The target here is EpsIG, a putative glycosyltransferase from Bacteroidales. The binder is a minibinder of 68 residues: a loop at the front, then a short first helix, a second loop, and two longer helices packed in sequence. Every structure and every effect on binding described below was computed, not measured.

Target sequence: MIFSGFGNAPAHMSFDRMAEAVDEFAKISEEEVLVQTGHTQYQFKYARTVKFMEHEELLETIKKASLVILQGGWGTIAESVDLGKKVISIPRRVGQECNHPQEEVVRHLEKMGCLIGCYDEKQLPMMVEKSRTFIPKQLPKGSAKKLLTEFFDSL

Starting binder sequence: MRIDVLDFIPENVGDAIMIIYPSPEKIDENISKLKFYRMIAEEEGDEEIIRMLDRLIRILEEERRRNQ

A model of the two together, with the target as the first chain:
């Protein structure tokens, strides 16, 4: 099955363009699509939905998934990549969707080979096809302090 | 020379000056790296590193704006 997660963003930040894209993909997908909707307001027609999961249940769900489709938040991305999962990330845009830009970080993670970025949600089926041969690299190891020190040393 | 960068106390202080004037071609890449490290620092709760990263990001974003 394919898992898609929307995080805990409040209802006024409902990520409807991603929700619609995931649901339209679920219509044509041979695998079942399970969505953790959180506070997302979109009315899903084709995907199976749950509102929230306990953290252990979420990790078990991600472990079973063949593909993980996430919004641009760090927590679930990090957990999924650390489990060796193929991740497609659709970053939120500043405004109604979030308070901080997600695109720059998602592009960086993609450049490192850790995930596939999806910057136009209409391309989601193409990104799913791309994921079939994608082999994710591990996230950088170490603390933020260590990574920042290495950044200075690399200049 | 930018005074704000000199207020940082990284473990390798000698490299702080190179951050002030990164290659103009790498400004976007460096901003993206620092923002990623900030996300990690937030998860760790490392307020000192968060403050350092916020200052570095601000300096680079201002430099990017001036070069547009």
């Amino acid at each position: 099955m394919i898992f898609s997660g929307f995080g805990n963003a409040p209802a006024h930040m409902s990520f409807d363009r991603m929700a619609e894209a995931v649901d339209e993909f679920a219509k044509i997908s041979e695998e079942e699509v399970l969505v953790q909707t959180g506070h997302t307001q979109y009315q899903f027609k084709y995907a199976r939905t749950v509102k929230f999961m306990e953290h252990e249940e979420l990790l078990e769900t991600i472990k079973k998934a063949s593909l993980v489709i996430l919004q641009g938040g760090w927590g679930t991305i990090a957990e999924s990549v650390d489990l060796g999962k193929k991740v497609i990330s659709i970053p939120r845009r500043v405004g109604q969707e979030c308070n901080h830009p997600q695109e720059e970080v998602v592009r960086h993670l993609e450049k490192m080979g850790c995930l596939i970025g999806c910057y136009d949600e209409k391309q989601l089926p193409m990104m799913v096809e791309k994921s079939r041969t994608f082999i994710p690299k591990q996230l950088p190891k170490g603390s933020a302090k260590k990574l920042l020190t290495e950044f200075f040393d690399s200049l | 020379m930018r005074i704000d960068v000199l207020d940082f106390i990284p473990e390798n202080v000698g490299d702080a000056i190179m951050i002030i004037y990164p290659s103009p071609e790498k400004i976007d890449e460096n901003i993206s790296k620092l923002k990623f490290y900030r996300m990690i620092a937030e998860e760790e709760g490392d307020e000192e590193i968060i403050r350092m990263l916020d200052r570095l990001i601000r300096i680079l974003e201002e430099e990017r704006r001036r070069n547009q």

The starting design had no settled place on the target. Its model could not be trusted to say which binder residue met which target residue, so no contacts could be assigned to it. It served as the first incumbent. Each later design changed one or two residues of the incumbent and replaced it only if predicted to bind better.

The first design carried the swap M18I, in the first helix. Met18 is long and flexible, while isoleucine is shorter and branched, and both are hydrophobic. With no reliable pose, nothing could be said about what Met18 touched. The swap was predicted to be harmless, with no real change in affinity, and the incumbent stayed. Ile18 had no trustworthy contacts either, so the structure offered no explanation.

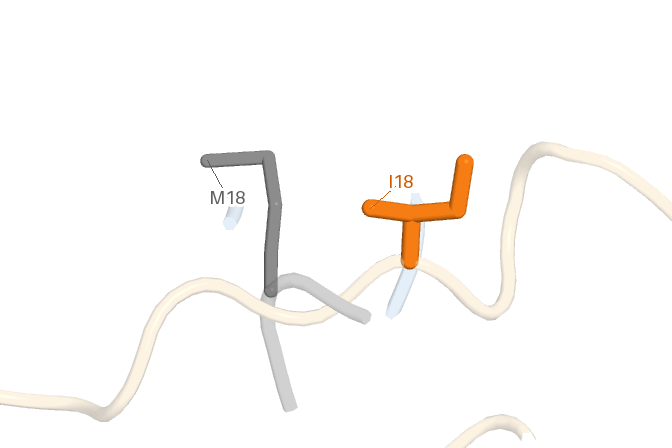
M18I in close-up, with the old methionine in gray, the new isoleucine in orange and the old binder laid onto the new pose; no target residue, which would be blue, lies close enough to be drawn. Only one of the repeated predictions is pictured each time, with dashes for its possible hydrogen bonds; only those that persist from model to model count as bonds in the text.

The next design carried S32G, in the second helix. Serine has a small polar side chain and glycine has none. Ser32, too, had no contacts that could be trusted. Predicted affinity rose by a large margin, and the glycine design became the incumbent. The binder now had a usable pose, in which Gly32 lay lightly against the target's Glu104, Val105 and His108. Losing a side chain may have let the helix settle closer to the target, though such slight contacts cannot prove it.

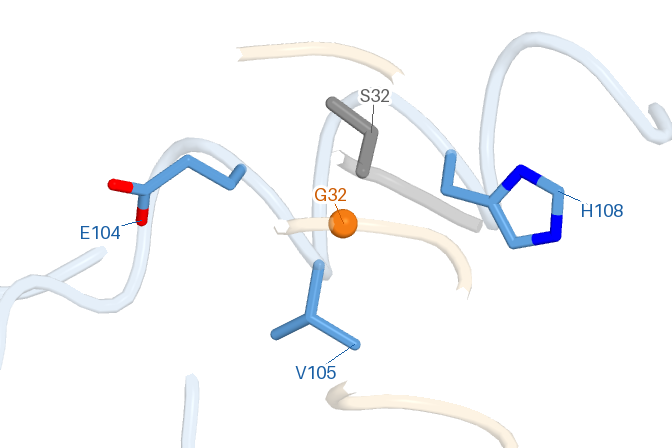
S32G in close-up, beside the target's Glu104, Val105 and His108.

I20Y came next, in the loop before the second helix. In the incumbent, Ile20 rested against the target's Phe152, a greasy contact between hydrophobic side chains. Tyrosine is larger, aromatic and partly polar. Predicted binding was essentially unchanged, so the incumbent was kept. Tyr20 leaned on the target's Leu155 instead, while the neighboring Ile19 lost its own contact with Phe152. One hydrophobic contact had probably stood in for another.

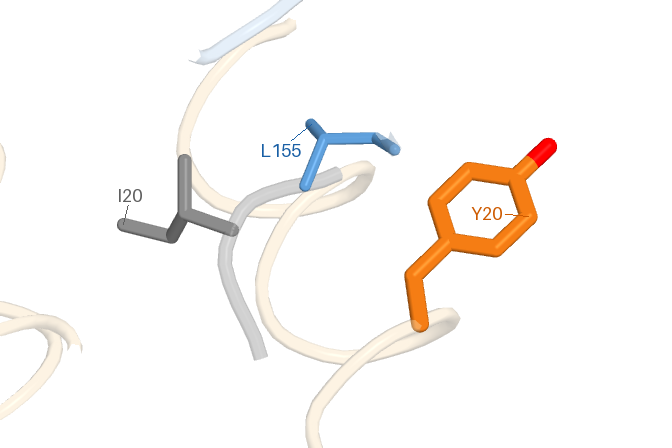
I20Y in close-up near the target's Leu155, with the old binder laid onto the new pose.

The following design tested E44Y, near the end of the second helix. The side chain of Glu44 hydrogen-bonded to the backbone of the target's Ala144 and lay against Ser143. Tyrosine replaces a negative charge with a bulky aromatic ring. The predicted effect was strongly negative, and the swap was dropped. Tyr44 had no reliable pose. The likely reason is that the ring could not replace the small, charged group that had bonded to the target's backbone.

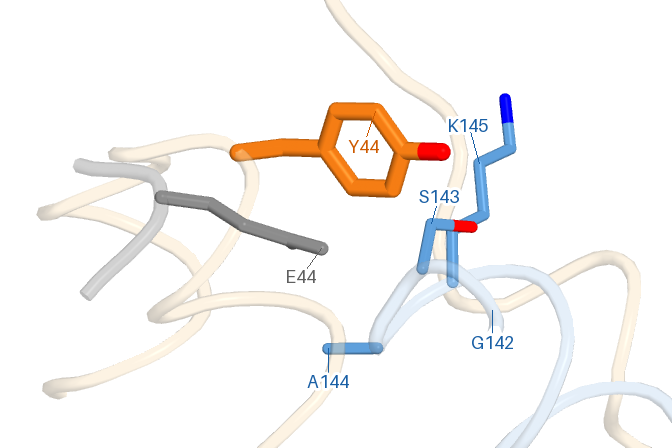
E44Y in close-up, with the variant laid onto the earlier design's pose beside the target's Gly142, Ser143, Ala144 and Lys145.

E29Q changed a residue near the start of the second helix. Glu29 formed a salt bridge with the target's Lys111. Glutamine has nearly the same shape but no charge. Predicted affinity held steady, and the incumbent remained. Gln29 only brushed Lys111, and Leu6, elsewhere on the binder, lost its contact with the target's Lys145. The salt bridge therefore seems to have contributed little, perhaps because water competes well for exposed charges.

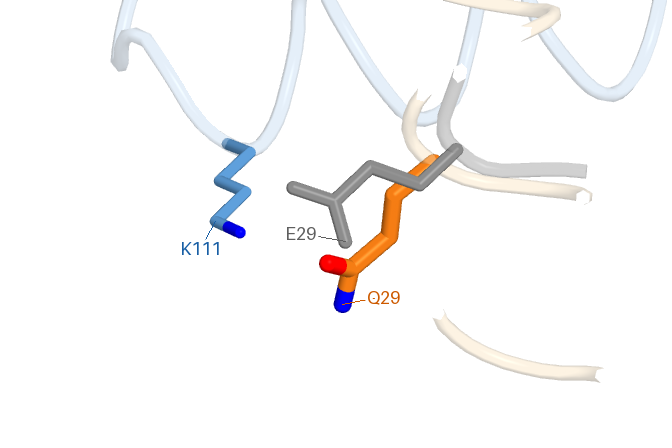
E29Q in close-up, beside the target's Lys111.

The swap K35E lay further along the same helix. Lys35 formed a salt bridge with the target's Glu104, hydrogen-bonded to the backbone of Pro101 and packed against Val105. Glutamate reverses the charge. Predicted binding was far weaker, and the incumbent stood. No dependable pose remained for Glu35. The plainest inference is repulsion, since the swap set a negative charge where the target already had one.

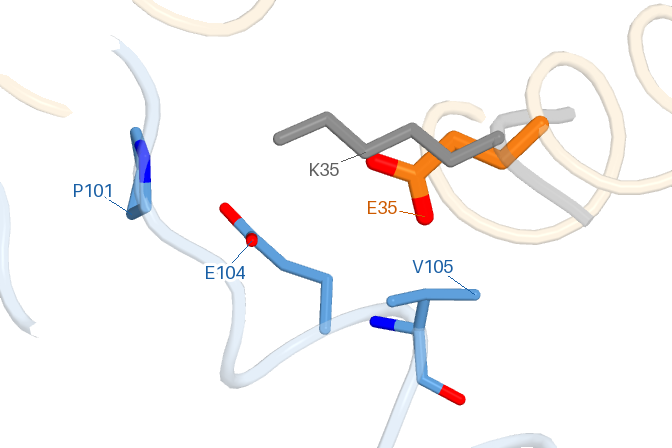
K35E in close-up, with the variant laid onto the earlier design's pose beside the target's Pro101, Glu104 and Val105.

I40L, again in the second helix, exchanged two side chains of equal size and similar greasiness that differ in where they branch. Ile40 packed on the target's Ala144. This swap was predicted to be harmful, though not drastically so, and it was not kept. Leu40 still packed on Ala144, so the contacts do not account for the fall. A poorer fit of the differently branched side chain is possible.

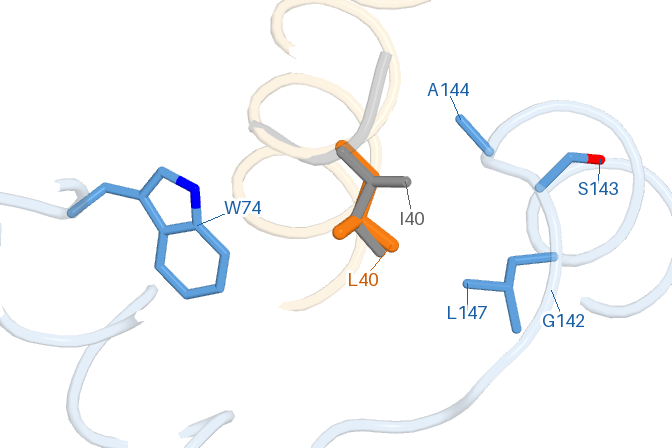
I40L in close-up, near the target's Trp74, Gly142, Ser143, Ala144 and Leu147.

K33R exchanged one positively charged side chain for another, larger one. Lys33, in the second helix, lay against the target's His108 and Phe151. The predicted effect was positive, a clear gain though not a dramatic one, and Arg33 was carried forward. It touched the same two residues. Arginine's broader, flat charged group may simply have covered them better. There were small losses elsewhere, including Lys35's hydrogen bond to the backbone of Pro101.

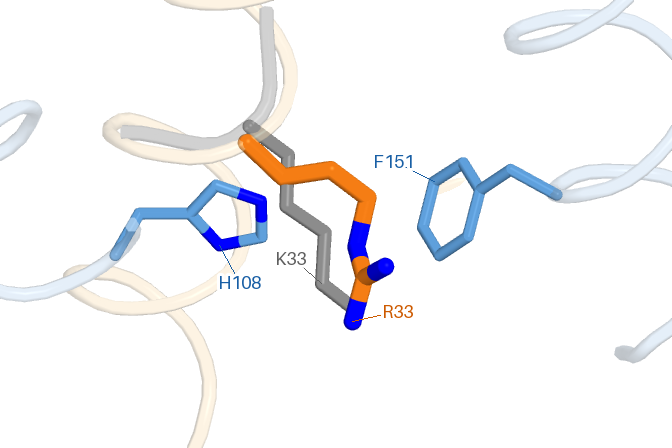
K33R in close-up, beside the target's His108 and Phe151.

With Arg33 in place, the next design returned to position 29 with E29Y. Glu29 both packed on the target's Lys111 and formed a salt bridge with it. Tyrosine gives up the charge and adds an aromatic ring. Predicted affinity fell steeply, and the incumbent was retained. On paper Tyr29 looked well placed, with a hydrogen bond to His108 and packing on His108 and Lys111. Loss of charge is a poor explanation, because uncharged glutamine had been tolerated here; the ring's bulk is a likelier one.

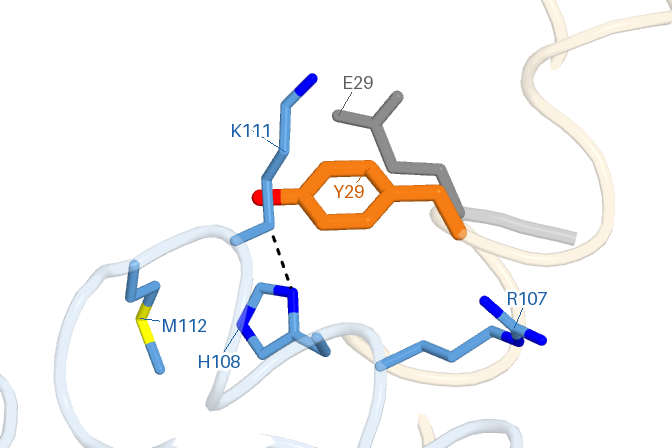
E29Y in close-up, among the target's Arg107, His108, Lys111 and Met112.

I9V trimmed a hydrophobic residue in the front loop. Ile9 packed on the target's Phe152, and valine is the same kind of side chain, one carbon shorter. The change was predicted to be neutral, and the incumbent continued. Val9 made no lasting contact with the target. The shorter side chain probably no longer reached, and the contact it gave up seems to have mattered little.

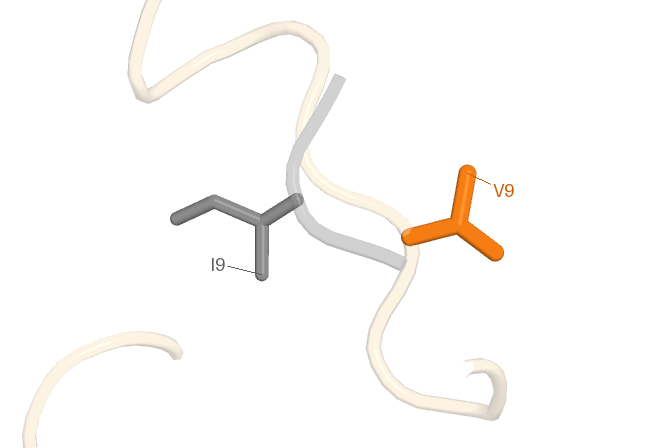
I9V in close-up, with the old binder laid onto the new pose and no target residue close enough to be drawn.

The next design made two swaps together, F36Y in the second helix and L56M in the third. Phe36 sat in a broad, mostly hydrophobic pocket made by the target's Trp74, His108, Leu109, Met112, Leu139 and Pro140, while Leu56 packed on Phe152. Predicted binding was weaker, by a moderate step, and neither swap was kept. Tyr36 touched the same six residues, and Met56 added Leu148 to Phe152. Lys35, Ile49 and Leu6 each lost a contact. Tyrosine's added hydroxyl may have suited the greasy pocket less well, but the pair cannot be separated.

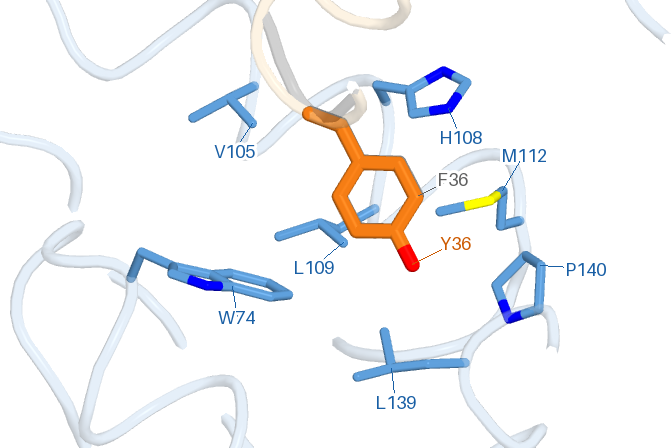
F36Y in close-up, surrounded by the target's Trp74, Val105, His108, Leu109, Met112, Leu139 and Pro140.

Another pair followed: Y37L in the second helix and L56V in the third. Tyr37 packed on the target's Leu147, Leu148 and Phe151, and Leu56 again on Phe152. Both replacements are hydrophobic and smaller. Together they were predicted to be very harmful, and the incumbent held its place. Leu37 kept the two leucines but lost Phe151, and Val56 had no steady contact. Lost greasy surface at both positions fits the result, without showing which swap cost more.

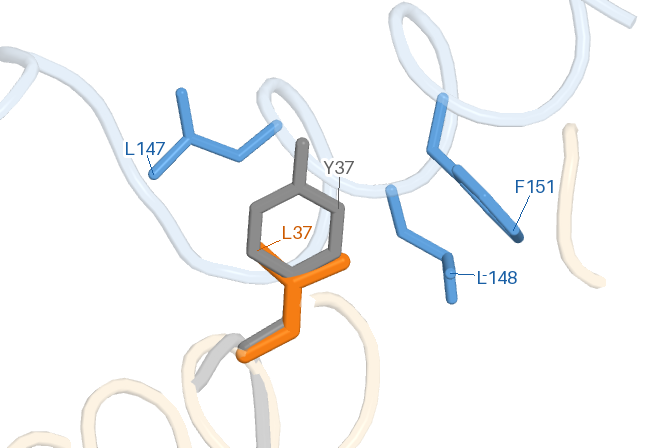
Y37L in close-up, beside the target's Leu147, Leu148 and Phe151.

D4S was a swap in the front loop. Asp4 formed a salt bridge with the target's Lys145; serine is small, polar and uncharged. Predicted affinity barely moved, and the incumbent was left as it was. Ser4 just grazed Thr149, and nearby Val5 lost its packing on that same residue. As with Glu29 and Lys111, this salt bridge appears to have been worth little, probably because it was exposed to water.

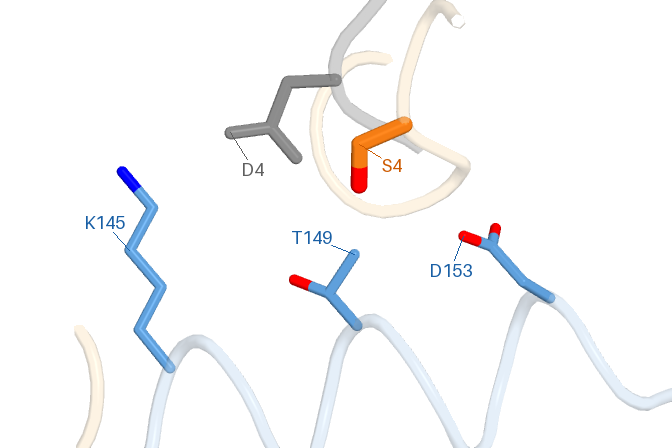
D4S in close-up, near the target's Lys145, Thr149 and Asp153.

R33L revisited position 33. Arg33 lay over the target's His108 and Phe151, and leucine offers a hydrophobic side chain without charge. The predicted effect was negative and large, so Arg33 stayed. Leu33 had no pose to rely on. Since lysine and arginine had both served here, a positive charge seems to be what the position needs, and greasiness alone did not replace it.

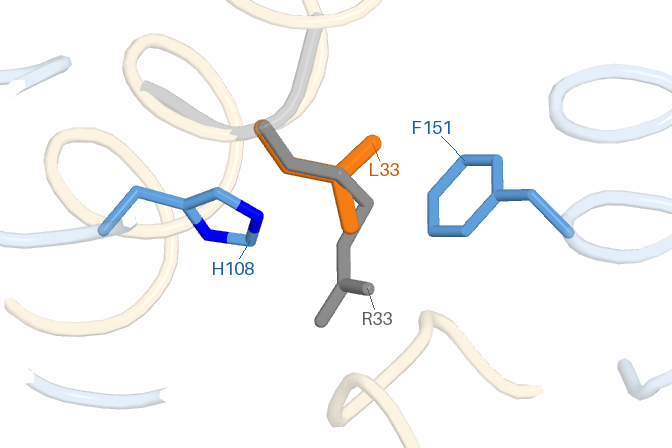
R33L in close-up, beside the target's His108 and Phe151.

Two swaps were then joined, I19V in the first helix and E44R in the second. Ile19 packed on the target's Phe152 and Leu155. Glu44 still bonded to the backbone of Ala144 and lay against Ser143. Predicted binding collapsed, and the incumbent was unchanged. Neither new residue had a reliable pose. Arginine puts a positive charge near the target's lysines, a plausible source of repulsion, and E44Y alone had already fared badly. The share due to I19V is unknown.

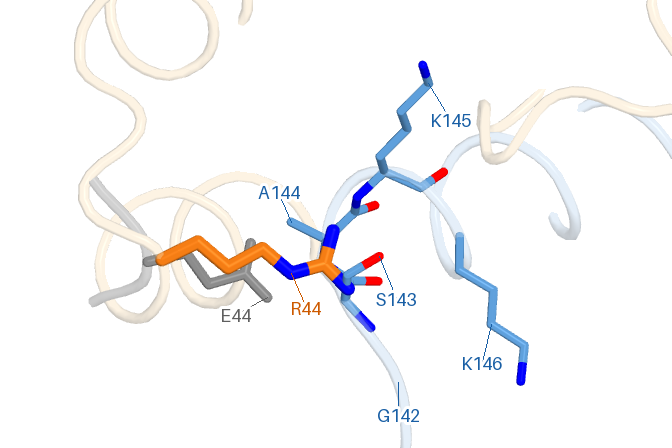
E44R in close-up, with the variant laid onto the earlier design's pose near the target's Gly142, Ser143, Ala144, Lys145 and Lys146.

Y37D tested position 37 by itself. Tyr37 packed on the target's Leu147, Leu148 and Phe151, and aspartate is short and negatively charged. Predicted affinity dropped sharply, and Tyr37 was kept. No trustworthy pose was left for Asp37. A charged group is a poor match for three hydrophobic neighbors, and it is too small to cover them.

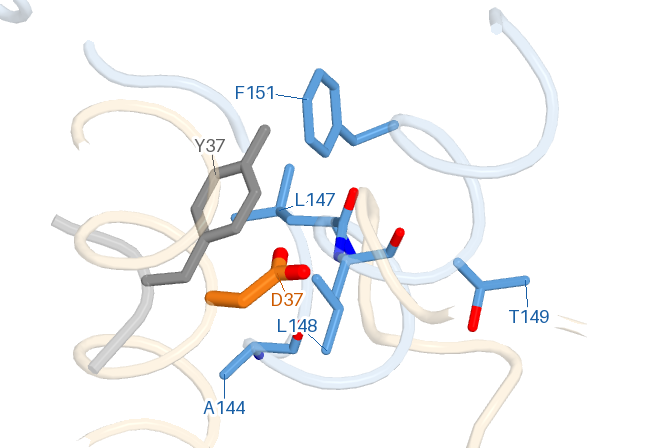
Y37D in close-up, with the variant laid onto the earlier design's pose near the target's Ala144, Leu147, Leu148, Thr149 and Phe151.

M39S came next in the second helix. Met39 packed on the target's Trp74 and Val105; serine is much smaller and polar. The swap was predicted to be severely harmful, and the incumbent survived. Ser39 still touched Trp74 but no longer Val105, and Leu6 and Ile49 lost contacts elsewhere. The loss of hydrophobic bulk is the likely cause.

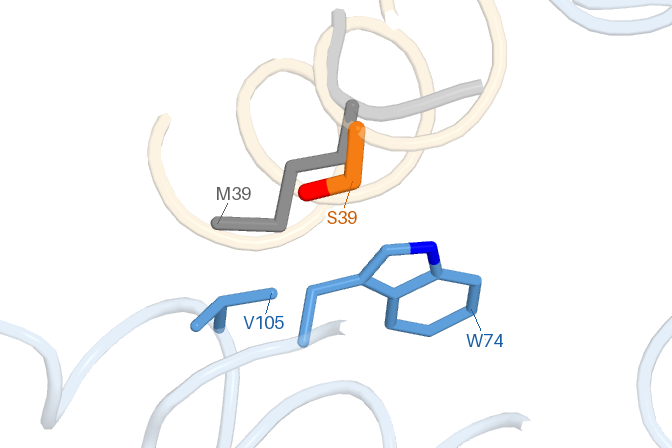
M39S in close-up, beside the target's Trp74 and Val105.

A further pair combined I19D in the first helix with L53P in the third. Ile19 packed on the target's Phe152 and Leu155, and Leu53 on Leu148. Much weaker binding was predicted, and both swaps were discarded. Asp19 had no steady contact, whereas Pro53 still packed on Leu148. A charge among greasy residues and a proline, which tends to disrupt helices, could each do harm; the design does not say which did.

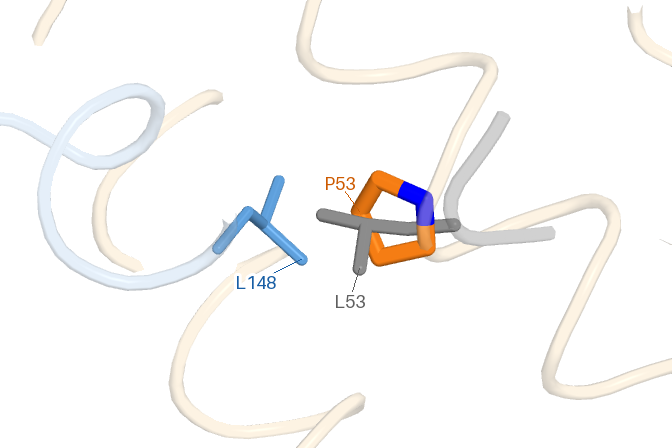
L53P in close-up, beside the target's Leu148.

The last design paired Y21E, in the loop before the second helix, with E43Y, near that helix's end. Tyr21 had no steady contact with the target, while Glu43 hydrogen-bonded to Trp74. Predicted affinity rose clearly, and the pair became the incumbent. Glu21 also touched nothing steadily. Tyr43 packed on Trp74, Ala78, Asp82 and Leu139 and hydrogen-bonded to Asp82. The whole pose shifted, and Glu29 exchanged Lys111 for Val94 and Pro101. The new aromatic contacts suggest that Tyr43 helped, but neither swap was tested alone.

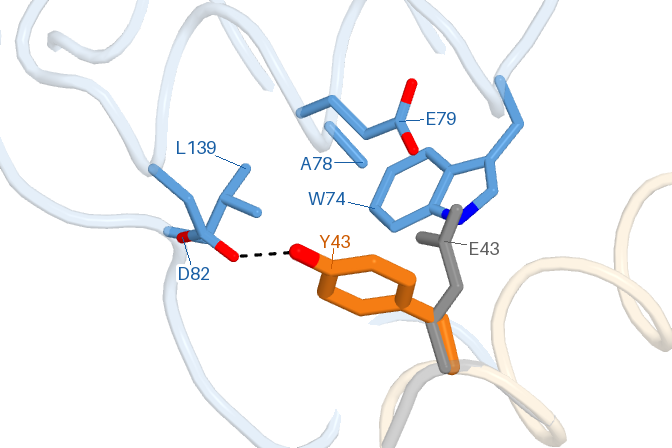
E43Y in close-up, with the old binder laid onto the new pose among the target's Trp74, Ala78, Glu79, Asp82 and Leu139.

That design was the best of all. It differed from the start by S32G, K33R, Y21E and E43Y, and its predicted affinity was far higher.

Final binder sequence: MRIDVLDFIPENVGDAIMIIEPSPEKIDENIGRLKFYRMIAEYEGDEEIIRMLDRLIRILEEERRRNQ

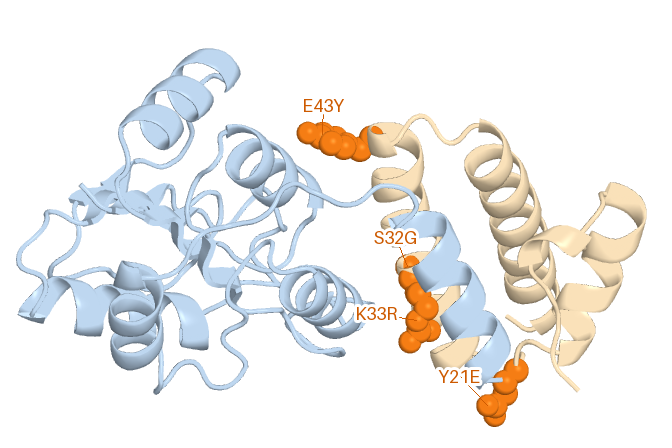
The whole final complex, with the target in pale blue, the binder in pale orange and the side chains that differ from the start as orange spheres.

What this target wants, as far as the predictions go, is a second helix laid along a greasy groove with a few charged points beside it. In the final model Phe36, Met39, Ile40 and Tyr43 gathered around the target's Trp74, and Tyr37 covered Leu147 and Leu148. The predictions favor a large aromatic at 37, where aspartate failed alone and leucine failed alongside a second swap. They favor methionine over serine at 39 and isoleucine over leucine at 40. Phenylalanine at 36 and tyrosine at 43 look sensible, but both were judged only in pairs.

Charge matters at particular places. Position 33 favors a positive side chain, arginine above lysine, and in the final model Arg33 formed a salt bridge with the target's Glu104. Glutamate at 35 should be avoided, although Lys35's own contacts were no longer evident in the final pose. Position 44 favors glutamate, whose side chain bonded to the backbone of Gly142, Ser143 and Ala144 in the final model; tyrosine failed there, as did arginine in a pair. Glycine is favored at 32, and tyrosine is best avoided at 29, where glutamate and glutamine did equally well.

The edges were more forgiving. Small changes at 4, 9 and 20 made little predicted difference, so contacts there, even salt bridges, deserve less effort. Hydrophobic residues at 19, 53 and 56 remain the cautious choice, since the designs that changed them all fell, but always with another swap present.